Target, the Impact N-terminal domain-containing protein of Emiliania huxleyi (possibly a single domain): DAGSIEHGSELHDSGSTFQAHLCGIASADAALAALSAVHRDSRVRHAACVPWAYRVVEGGSGVVKRGCDDGGEAGAASRLAELLETAGAANVLVAVSRRVDGPMLGGRRFNHFLNCARELLEQCGY

Starting binder, a nanobody, numbered sequentially along its chain: QVQLQESGGGLVQAGGSLRLSCAASGSISYIYLSGWYRQAPGKQREFVAISAGELTSYAGSVKGRFTISRDNAKNTVYLQMNSLEPEDTAVYYCNVFTSSGFYWGQGTQVTVSA

Computed backbone of the complex, before any changes:
């Protein structure tokens, strides 16, 4: 089962708002429940895109399971997955919502996705 | 608004296969979650399958026989149903969750004869 959703600080750039959302999860099976809760959350449900990644080390076996999705933002999934891997973050799903209300941001949008996710991971002890 | 159109239902003998399609049209940005549910006569609607990205989950009664998938270019969600049993007889409904809300299709009948 998924834990409660933690929400990071909003980051604003050129009319877009980025915000990370994080759930502790004990298994890969819980990731889908966590994603359902995240997408239904009032802070997220109307976002233009919601890329996400998870990484789980399952108890007993030590097996690492991971997954990610661009959530409508091409290229974001692999970057978030790499962030979790590099940080050694375990038993967590992180998503970053983007509410778009401005021009295209080019490559700097990935900095925003990653910075929002990194900050919330650190705040939550990951 | 998003409209969903299911297709692919029909009559099939036990052991057979069907592939259901759910085409989404209208003002679609991105399908975050998609699922299939079914309702047999006199029963409550029950969960069959759900997906988010590459993650999938299935009801125990269909696991190993049914596969949910999607084609993002066509905004279409699929349910591949193999090794069908008479107990799979039901109206099958698709459901999607997008930034504008969640939506249900009108349903497609699947009938599995012994």
């Amino acid at each position: 089962d998924a834990g409660s959703i933690e929400h990071g600080s909003e980051l604003h750039d050129s009319g877009s708002t980025f915000q990370a959302h994080l759930c502790g999860i004990a298994s890969a099976d819980a990731a889908l429940a966590a994603l359902s809760a995240v997408h239904r959350d009032s802070r997220v449900r109307h976002a233009a895109c919601v890329p996400w990644a998870y990484r789980v080390v399952e108890g007993g076996s030590g097996v690492v399971k991971r997954g990610c999705d661009d959530g409508g933002e091409a290229g974001a999934a692999s970057r978030l997955a790499e962030l979790l891997e590099t940080a050694g973050a375990a038993n967590v799903l992180v998503a970053v919502s983007r509410r778009v209300d401005g021009p295209m941001l080019g490559g700097r949008r990935f900095n925003h996705f990653l910075n929002c996710a990194r900050e919330l991971l650190e705040q939550c002890g990951y | 608004q998003v409209q969903l159109q299911e297709s692919g239902g029909g009559l099939v003998q036990a052991g057979g296969s069907l592939r259901l399609s759910c085409a989404a049209s209208g003002s679609i940005s991105y399908i975050y979650l998609s699922g299939w549910y079914r309702q047999a006569p006199g029963k409550q609607r029950e969960f069959v399958a759900i997906s988010a990205g590459e993650l999938t989950s299935y009801a125990g009664s269909v696991k190993g026989r049914f596969t949910i998938s999607r084609d993002n270019a066509k905004n279409t969600v699929y349910l591949q149903m193999n090794s069908l049993e008479p107990e799979d007889t039901a109206v099958y409904y698709c459901n999607v969750f997008t930034s504008s809300g969640f939506y249900w299709g009108q349903g497609t009948q699947v009938t599995v004869s012994a």

The site combined a helical face (Ala28 to Arg40), strand residues Trp52, Tyr54 and Asp69, and loop segments Arg45 to Val50 and Asp70 to Gly72. All structures and outcomes here were computed, and none was measured in an assay.

Initially, the binder's CDR1 met the target's loops and helix through Tyr30, Tyr32 and Leu33. Ile50 and Leu55 of CDR2 lay against target Leu32, Phe97 of CDR3 reached target His39 and Arg45, and framework Arg70 formed a salt bridge with target Asp69. Each step made one swap in the parent sequence, the best binder up to that point.

The model indicated that Phe97Val, in CDR3, strengthened the interface. Phenylalanine had rested against target His39 and Arg45, whereas valine kept only His39, and binder Leu33 gained contact with target Leu35. The smaller side chain may have let CDR1 settle closer to the helix. Val97 entered the parent sequence.

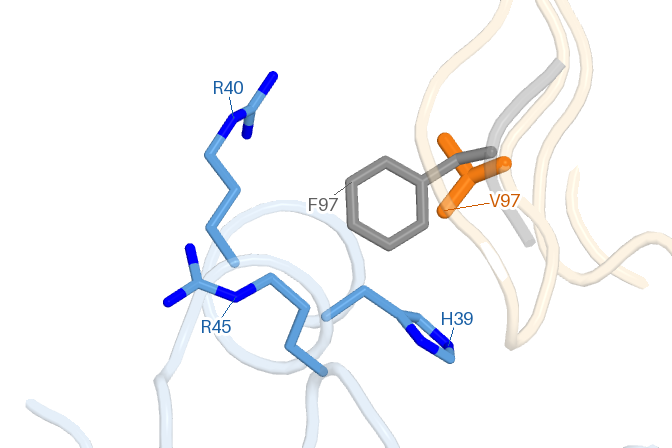
Phe97Val beside target His39, Arg40 and Arg45, with the old side chain gray, the new one orange and target residues blue. Here and below, any dashes link polar atoms that lie close in one sampled model; the text counts only contacts that most of the models share.

With Ser57Glu present in CDR2, the binder's hold was predicted to loosen. Serine had lain against target Leu32, while glutamate only grazed Leu32 and Asp29. A carboxylate probably suited neither the nonpolar neighbor nor the acidic one, and serine was retained.

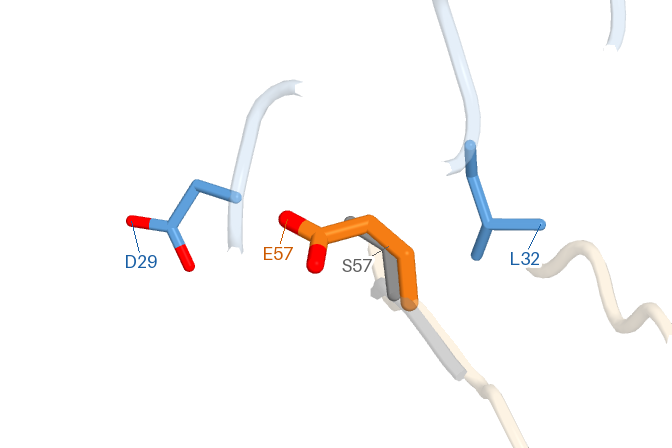
Ser57Glu near target Asp29 and Leu32.

The complex bearing Leu55Glu, in CDR2, was predicted to be much looser than that of the parent sequence. Leucine had contacted target Leu32 and Tyr54. Glutamate kept both, added Trp52 and Gly67, and hydrogen-bonded to Tyr54, but the cost of burying a charge in this largely hydrophobic patch probably outweighed those additions. The swap was discarded.

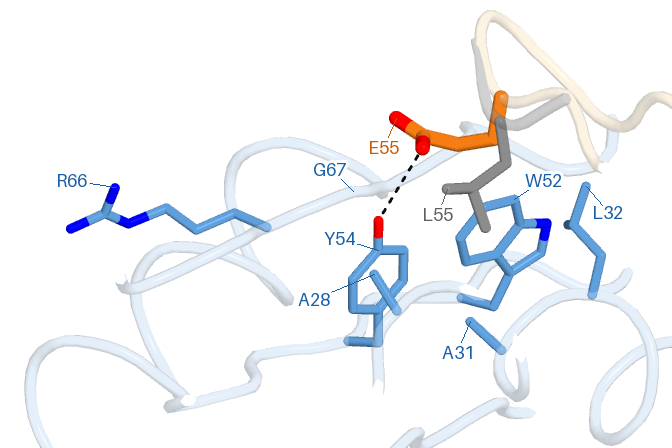
Leu55Glu among target Leu32, Trp52, Tyr54 and Gly67.

For Leu33Tyr, in CDR1, the computed call was sharply reduced binding. Leucine had fitted against Leu35, Ser36 and His39 of the target helix, and the tyrosine variant could not be placed reliably. The ring may have been too bulky for that space, and leucine stayed.

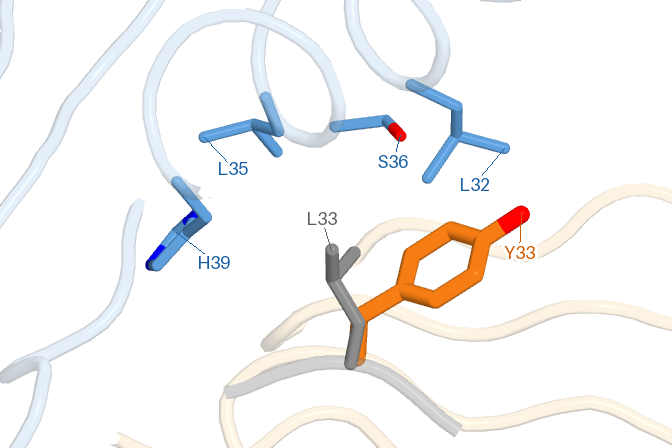
Leu33Tyr facing target Leu35, Ser36 and His39.

Tyr30Gly, in CDR1, was expected to disfavor complex formation strongly. Tyrosine had hydrogen-bonded to target Asp69 and covered Gly71 and Gly72, whose lack of side chains lets a ring approach the backbone. Glycine could supply neither interaction, and no dependable binding geometry emerged. The swap was dropped.

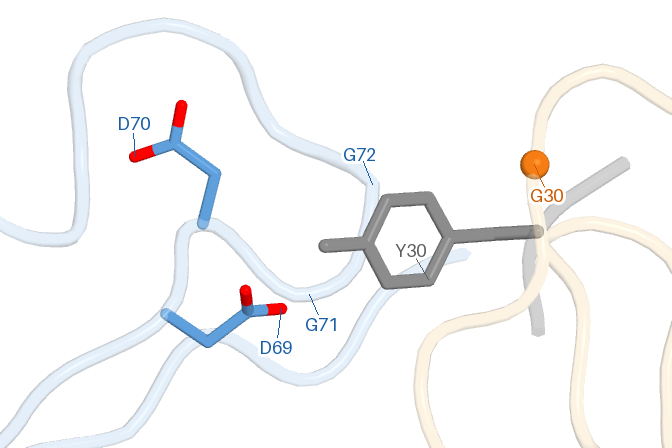
Tyr30Gly beside target Asp69, Gly71 and Gly72.

Leu55Tyr was evaluated and greatly hurt predicted binding. The leucine contacts with target Leu32 and Tyr54 gave way to an uncertain arrangement of the two proteins. Together with the glutamate result, this suggested a patch intolerant of both charge and extra bulk. Leu55 remained.

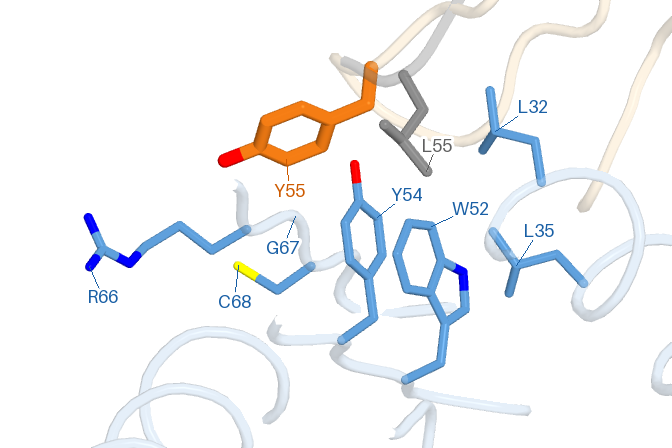
Leu55Tyr among target Leu32, Leu35, Trp52 and Tyr54.

According to the model, Tyr32Leu, in CDR1, weakened the interface severely. Tyrosine had contacted target His39, Cys49, Val50 and Gly71 and hydrogen-bonded to the backbone of Ala47 and Ala48. Leucine, shorter and without a hydroxyl, kept only His39 and Gly71. New contacts from binder Leu55 to target Ala31 and binder Ser99 to target Ala48 apparently could not compensate, and tyrosine was kept.

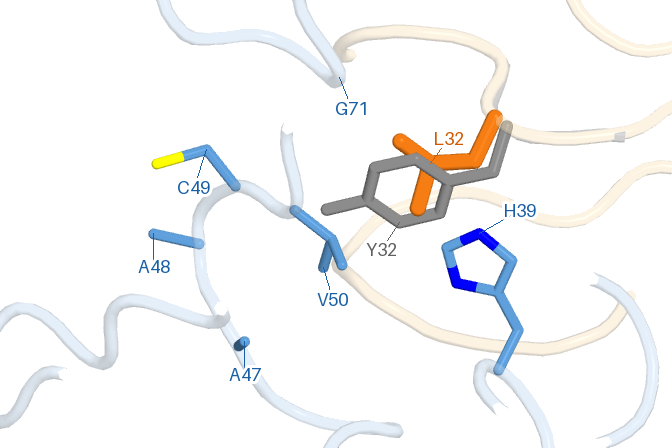
Tyr32Leu beside target His39, Ala47 to Val50 and Gly71.

Given Thr56Leu, in CDR2, the binder's hold was expected to slacken. Threonine had only brushed target Asp29 and Leu32, and leucine brushed Leu32 alone. The added hydrophobic bulk found no real packing, although such faint contacts did not explain the decline. The swap was not adopted.

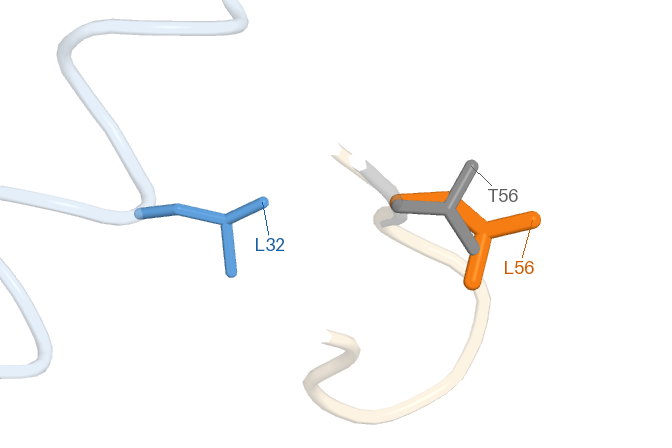
Thr56Leu near target Leu32.

The modelled complex with Leu33Ala was far looser than that of the parent sequence. No trustworthy placement was found once the leucine that met target Leu35, Ser36 and His39 was cut back to a methyl group. Since tyrosine had also fared badly, the position seemed to need a medium-sized aliphatic side chain, and Leu33 was retained.

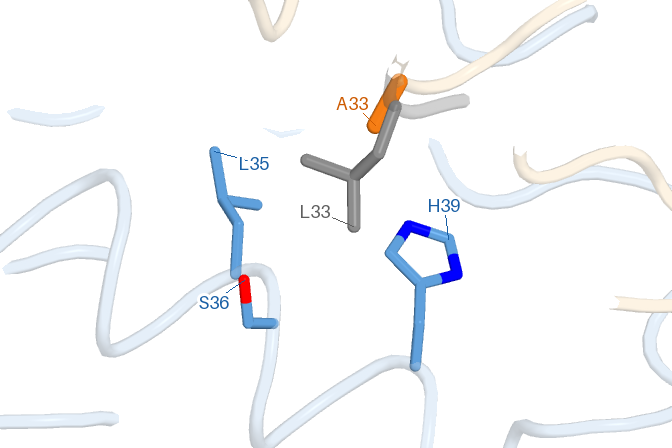
Leu33Ala, with the variant laid onto the parent sequence's pose, facing target Leu35, Ser36 and His39.

The prediction for Tyr30Leu was a steep fall in binding. Leucine offered neither a hydrogen bond to target Asp69 nor a flat face for Gly71 and Gly72, and the variant's position on the target was unresolved. Hydrophobicity alone appeared insufficient here, so the swap was set aside.

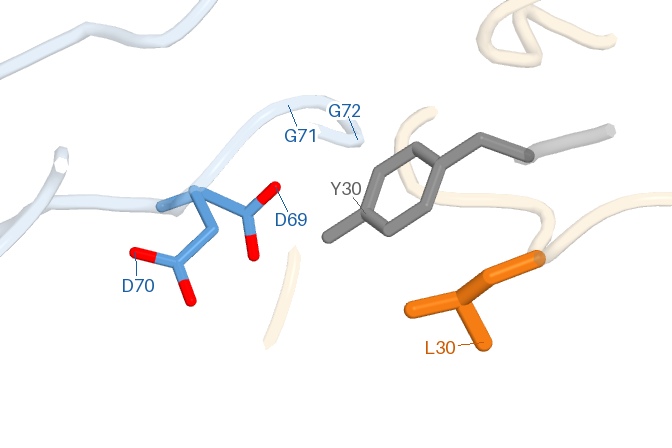
Tyr30Leu beside target Asp69, Gly71 and Gly72.

Thr56Ala was predicted to favor complex formation. Both residues made only glancing contact with target Asp29 and Leu32, so no new interaction accounted for the gain. With leucine worse and alanine better, a small side chain may simply have suited this edge of CDR2. Ala56 joined Val97 in the parent sequence, in which binder Ser57 now hydrogen-bonded to target Asp29.

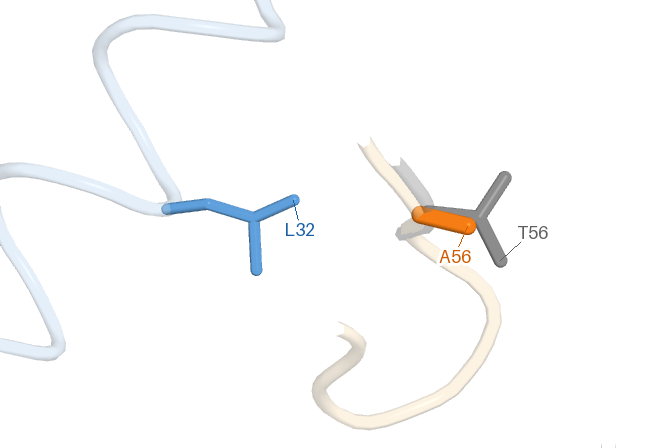
Thr56Ala near target Leu32.

On evaluation, Leu55Thr neither helped nor hurt predicted binding appreciably. Threonine kept target Leu32 but lost Tyr54, while binder Ala52 gained contact with target Trp52 and binder Ser57 lost its bond to target Asp29. Unlike glutamate or tyrosine, a compact, uncharged residue seemed acceptable. Without a clear gain, leucine stayed.

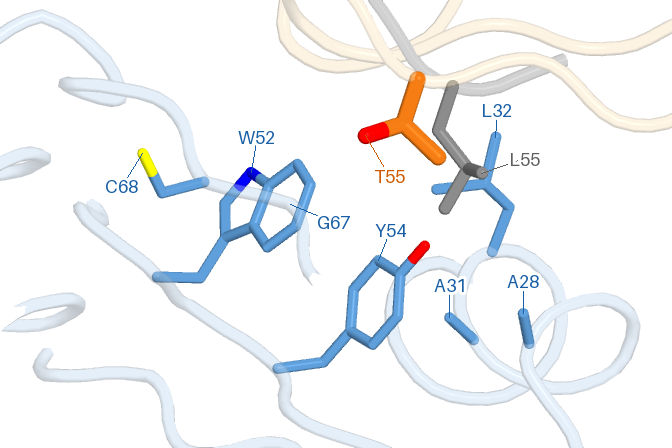
Leu55Thr among target Leu32, Trp52 and Tyr54.

The model indicated that Ser57Glu, now made alongside Ala56, weakened the interface. The serine hydrogen bond to target Asp29 was replaced by a close approach of two negative charges. Repulsion plausibly explained the result in both backgrounds, and the swap was again declined.

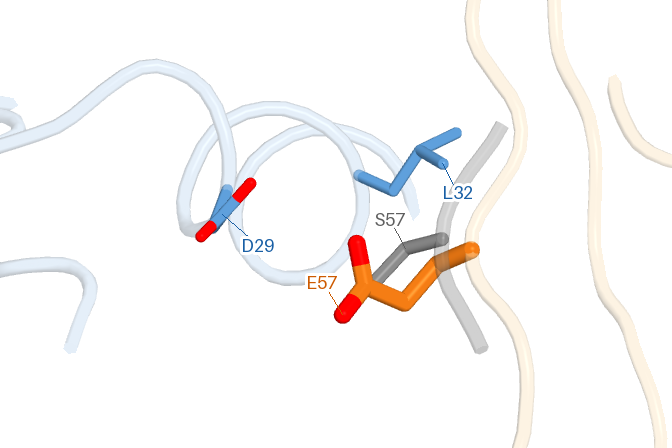
Ser57Glu in the Ala56 background, near target Asp29 and Leu32.

With Ser99His in CDR3, the binder's hold was expected to stay about the same. Serine and histidine alike only skimmed target Arg45, His46 and Ala47, so the ring apparently found nothing to engage. The parent sequence was unchanged.

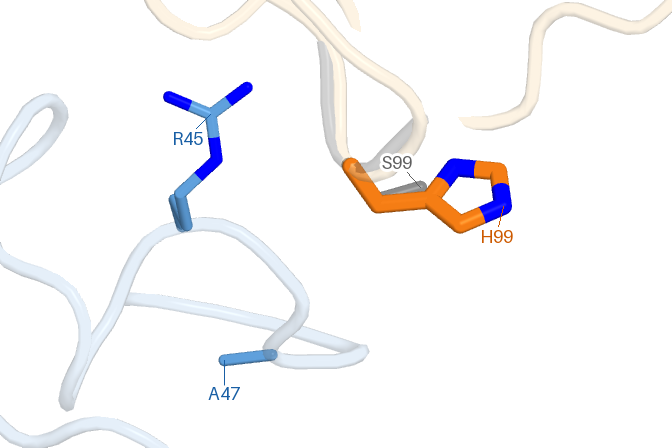
Ser99His near target Arg45 and Ala47.

The complex bearing Ser99Gly was likewise computed to differ little from that of the parent sequence. The same marginal contacts with target Arg45, His46 and Ala47 persisted. Tolerance of both a larger side chain and none suggested that this position contributed little, and serine was left in place.

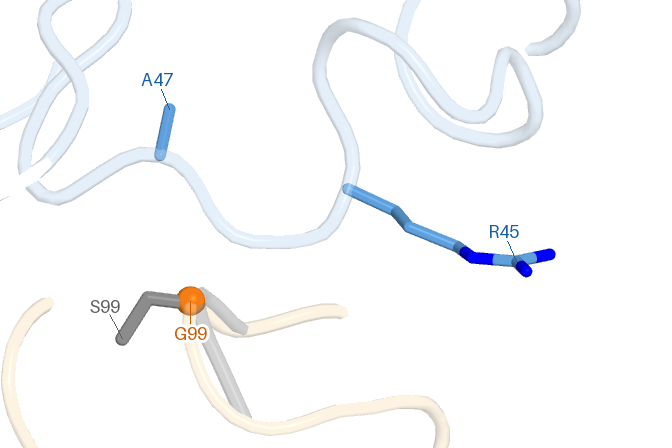
Ser99Gly near target Arg45 and Ala47.

For Tyr30Arg, the computed call was greatly diminished binding. Arginine could in principle have paired with target Asp69, yet the model reached no convincing arrangement. As with glycine and leucine, the likely deficit was the combination of a rigid ring over target Gly71 and Gly72 and a hydroxyl positioned for Asp69. Tyr30 remained.

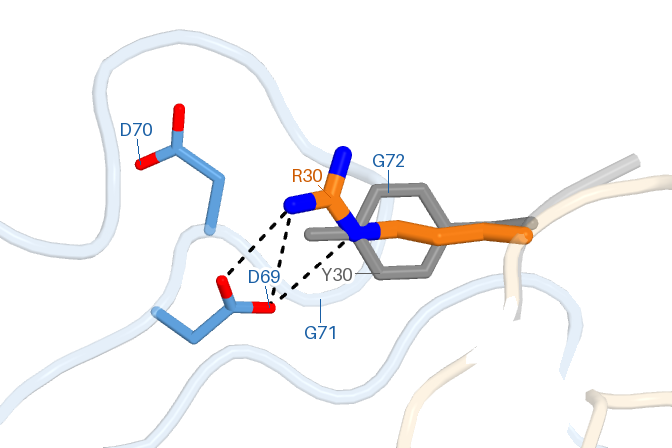
Tyr30Arg beside target Asp69, Gly71 and Gly72.

Ser51Gly, in CDR2, was expected to leave complex formation essentially unaffected. Either residue lay at the fringe of target Leu32. Binder Arg70 regained its salt bridge to target Asp69, while binder Ile50 lost contact with target Leu32 and binder Ser57 lost its bond to target Asp29. These shifts may have offset one another, and the swap was not carried forward.

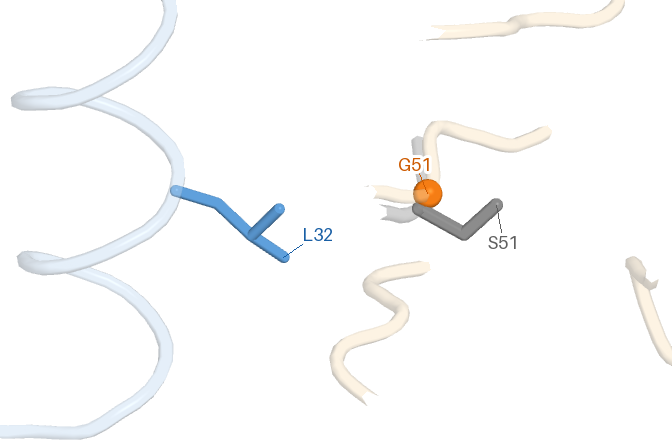
Ser51Gly near target Leu32.

Ala52Arg, in CDR2, was assessed and badly hurt predicted binding. Alanine had sat in light contact with target Leu32, Leu35 and Trp52, whereas the arginine variant had no reliable docked position. A long, charged side chain probably could not be accommodated against these hydrophobic residues, and alanine was kept.

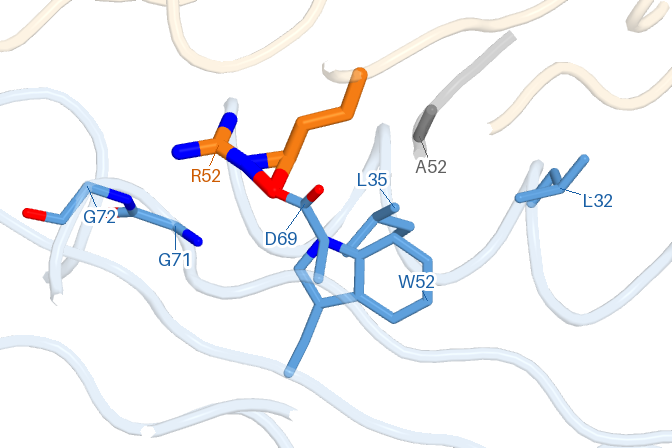
Ala52Arg among target Leu32, Leu35, Trp52 and Asp69.

In the model, Phe102Tyr, in CDR3, left the strength of the interface about the same. Both rings lay against target Arg40, and the new hydroxyl hydrogen-bonded to the backbone of target His39. However, binder Val97 lost contact with that histidine and binder Ser57 lost its bond to target Asp29, perhaps cancelling the benefit. Phenylalanine was retained.

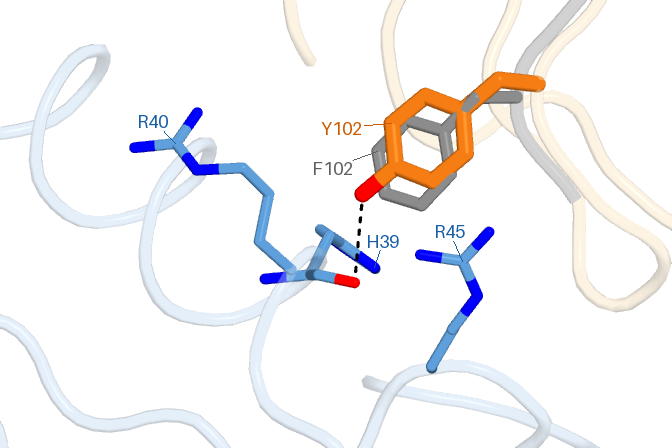
Phe102Tyr beside target His39, Arg40 and Arg45.

The best design therefore carried Phe97Val and Thr56Ala. Its predicted binding was far better than that of the starting nanobody, although the modelled interface was only moderately certain.

Final binder: QVQLQESGGGLVQAGGSLRLSCAASGSISYIYLSGWYRQAPGKQREFVAISAGELASYAGSVKGRFTISRDNAKNTVYLQMNSLEPEDTAVYYCNVVTSSGFYWGQGTQVTVSA

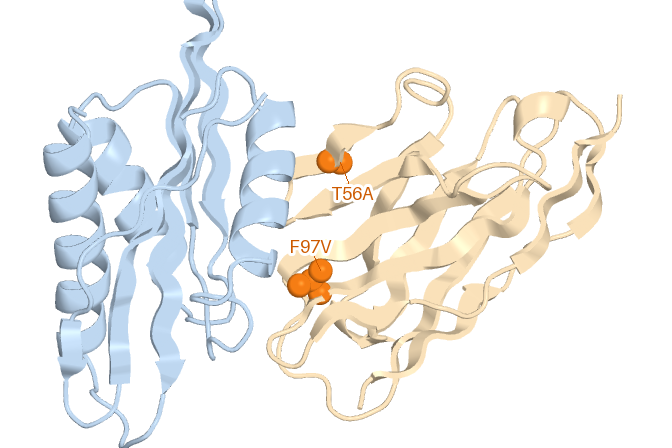
The whole final complex, with the target pale blue, the binder pale orange and the changed side chains, Ala56 and Val97, as orange spheres.

Overall, the predictions favored a binder anchored by three CDR1 residues. Position 30 called for tyrosine, with its ring over target Gly71 and Gly72 and a hydrogen bond to Asp69. Position 32 also favored tyrosine, which spanned target His39, Cys49, Val50 and Gly71 and bonded to the backbone of Ala47 to Cys49. Position 33 favored leucine, sized to fit against target Leu35, Ser36 and His39. Every replacement tried at these positions caused a large predicted loss.

Around that core, the predictions favored modest, uncharged side chains. In CDR2, these were leucine or threonine at 55 and alanine at 52 and 56, with Ile50 also resting on target Leu32. Serine was preferred to glutamate at 57, though its bond to target Asp29 could be lost without an overall penalty. In CDR3, valine was preferred to phenylalanine at 97, either aromatic residue tried at 102 served against target Arg40, and position 99 was permissive. The features to avoid were charge or large side chains against the target's hydrophobic patch of Leu32, Leu35, Trp52 and Tyr54, added bulk at binder position 56, and an acidic residue beside target Asp29.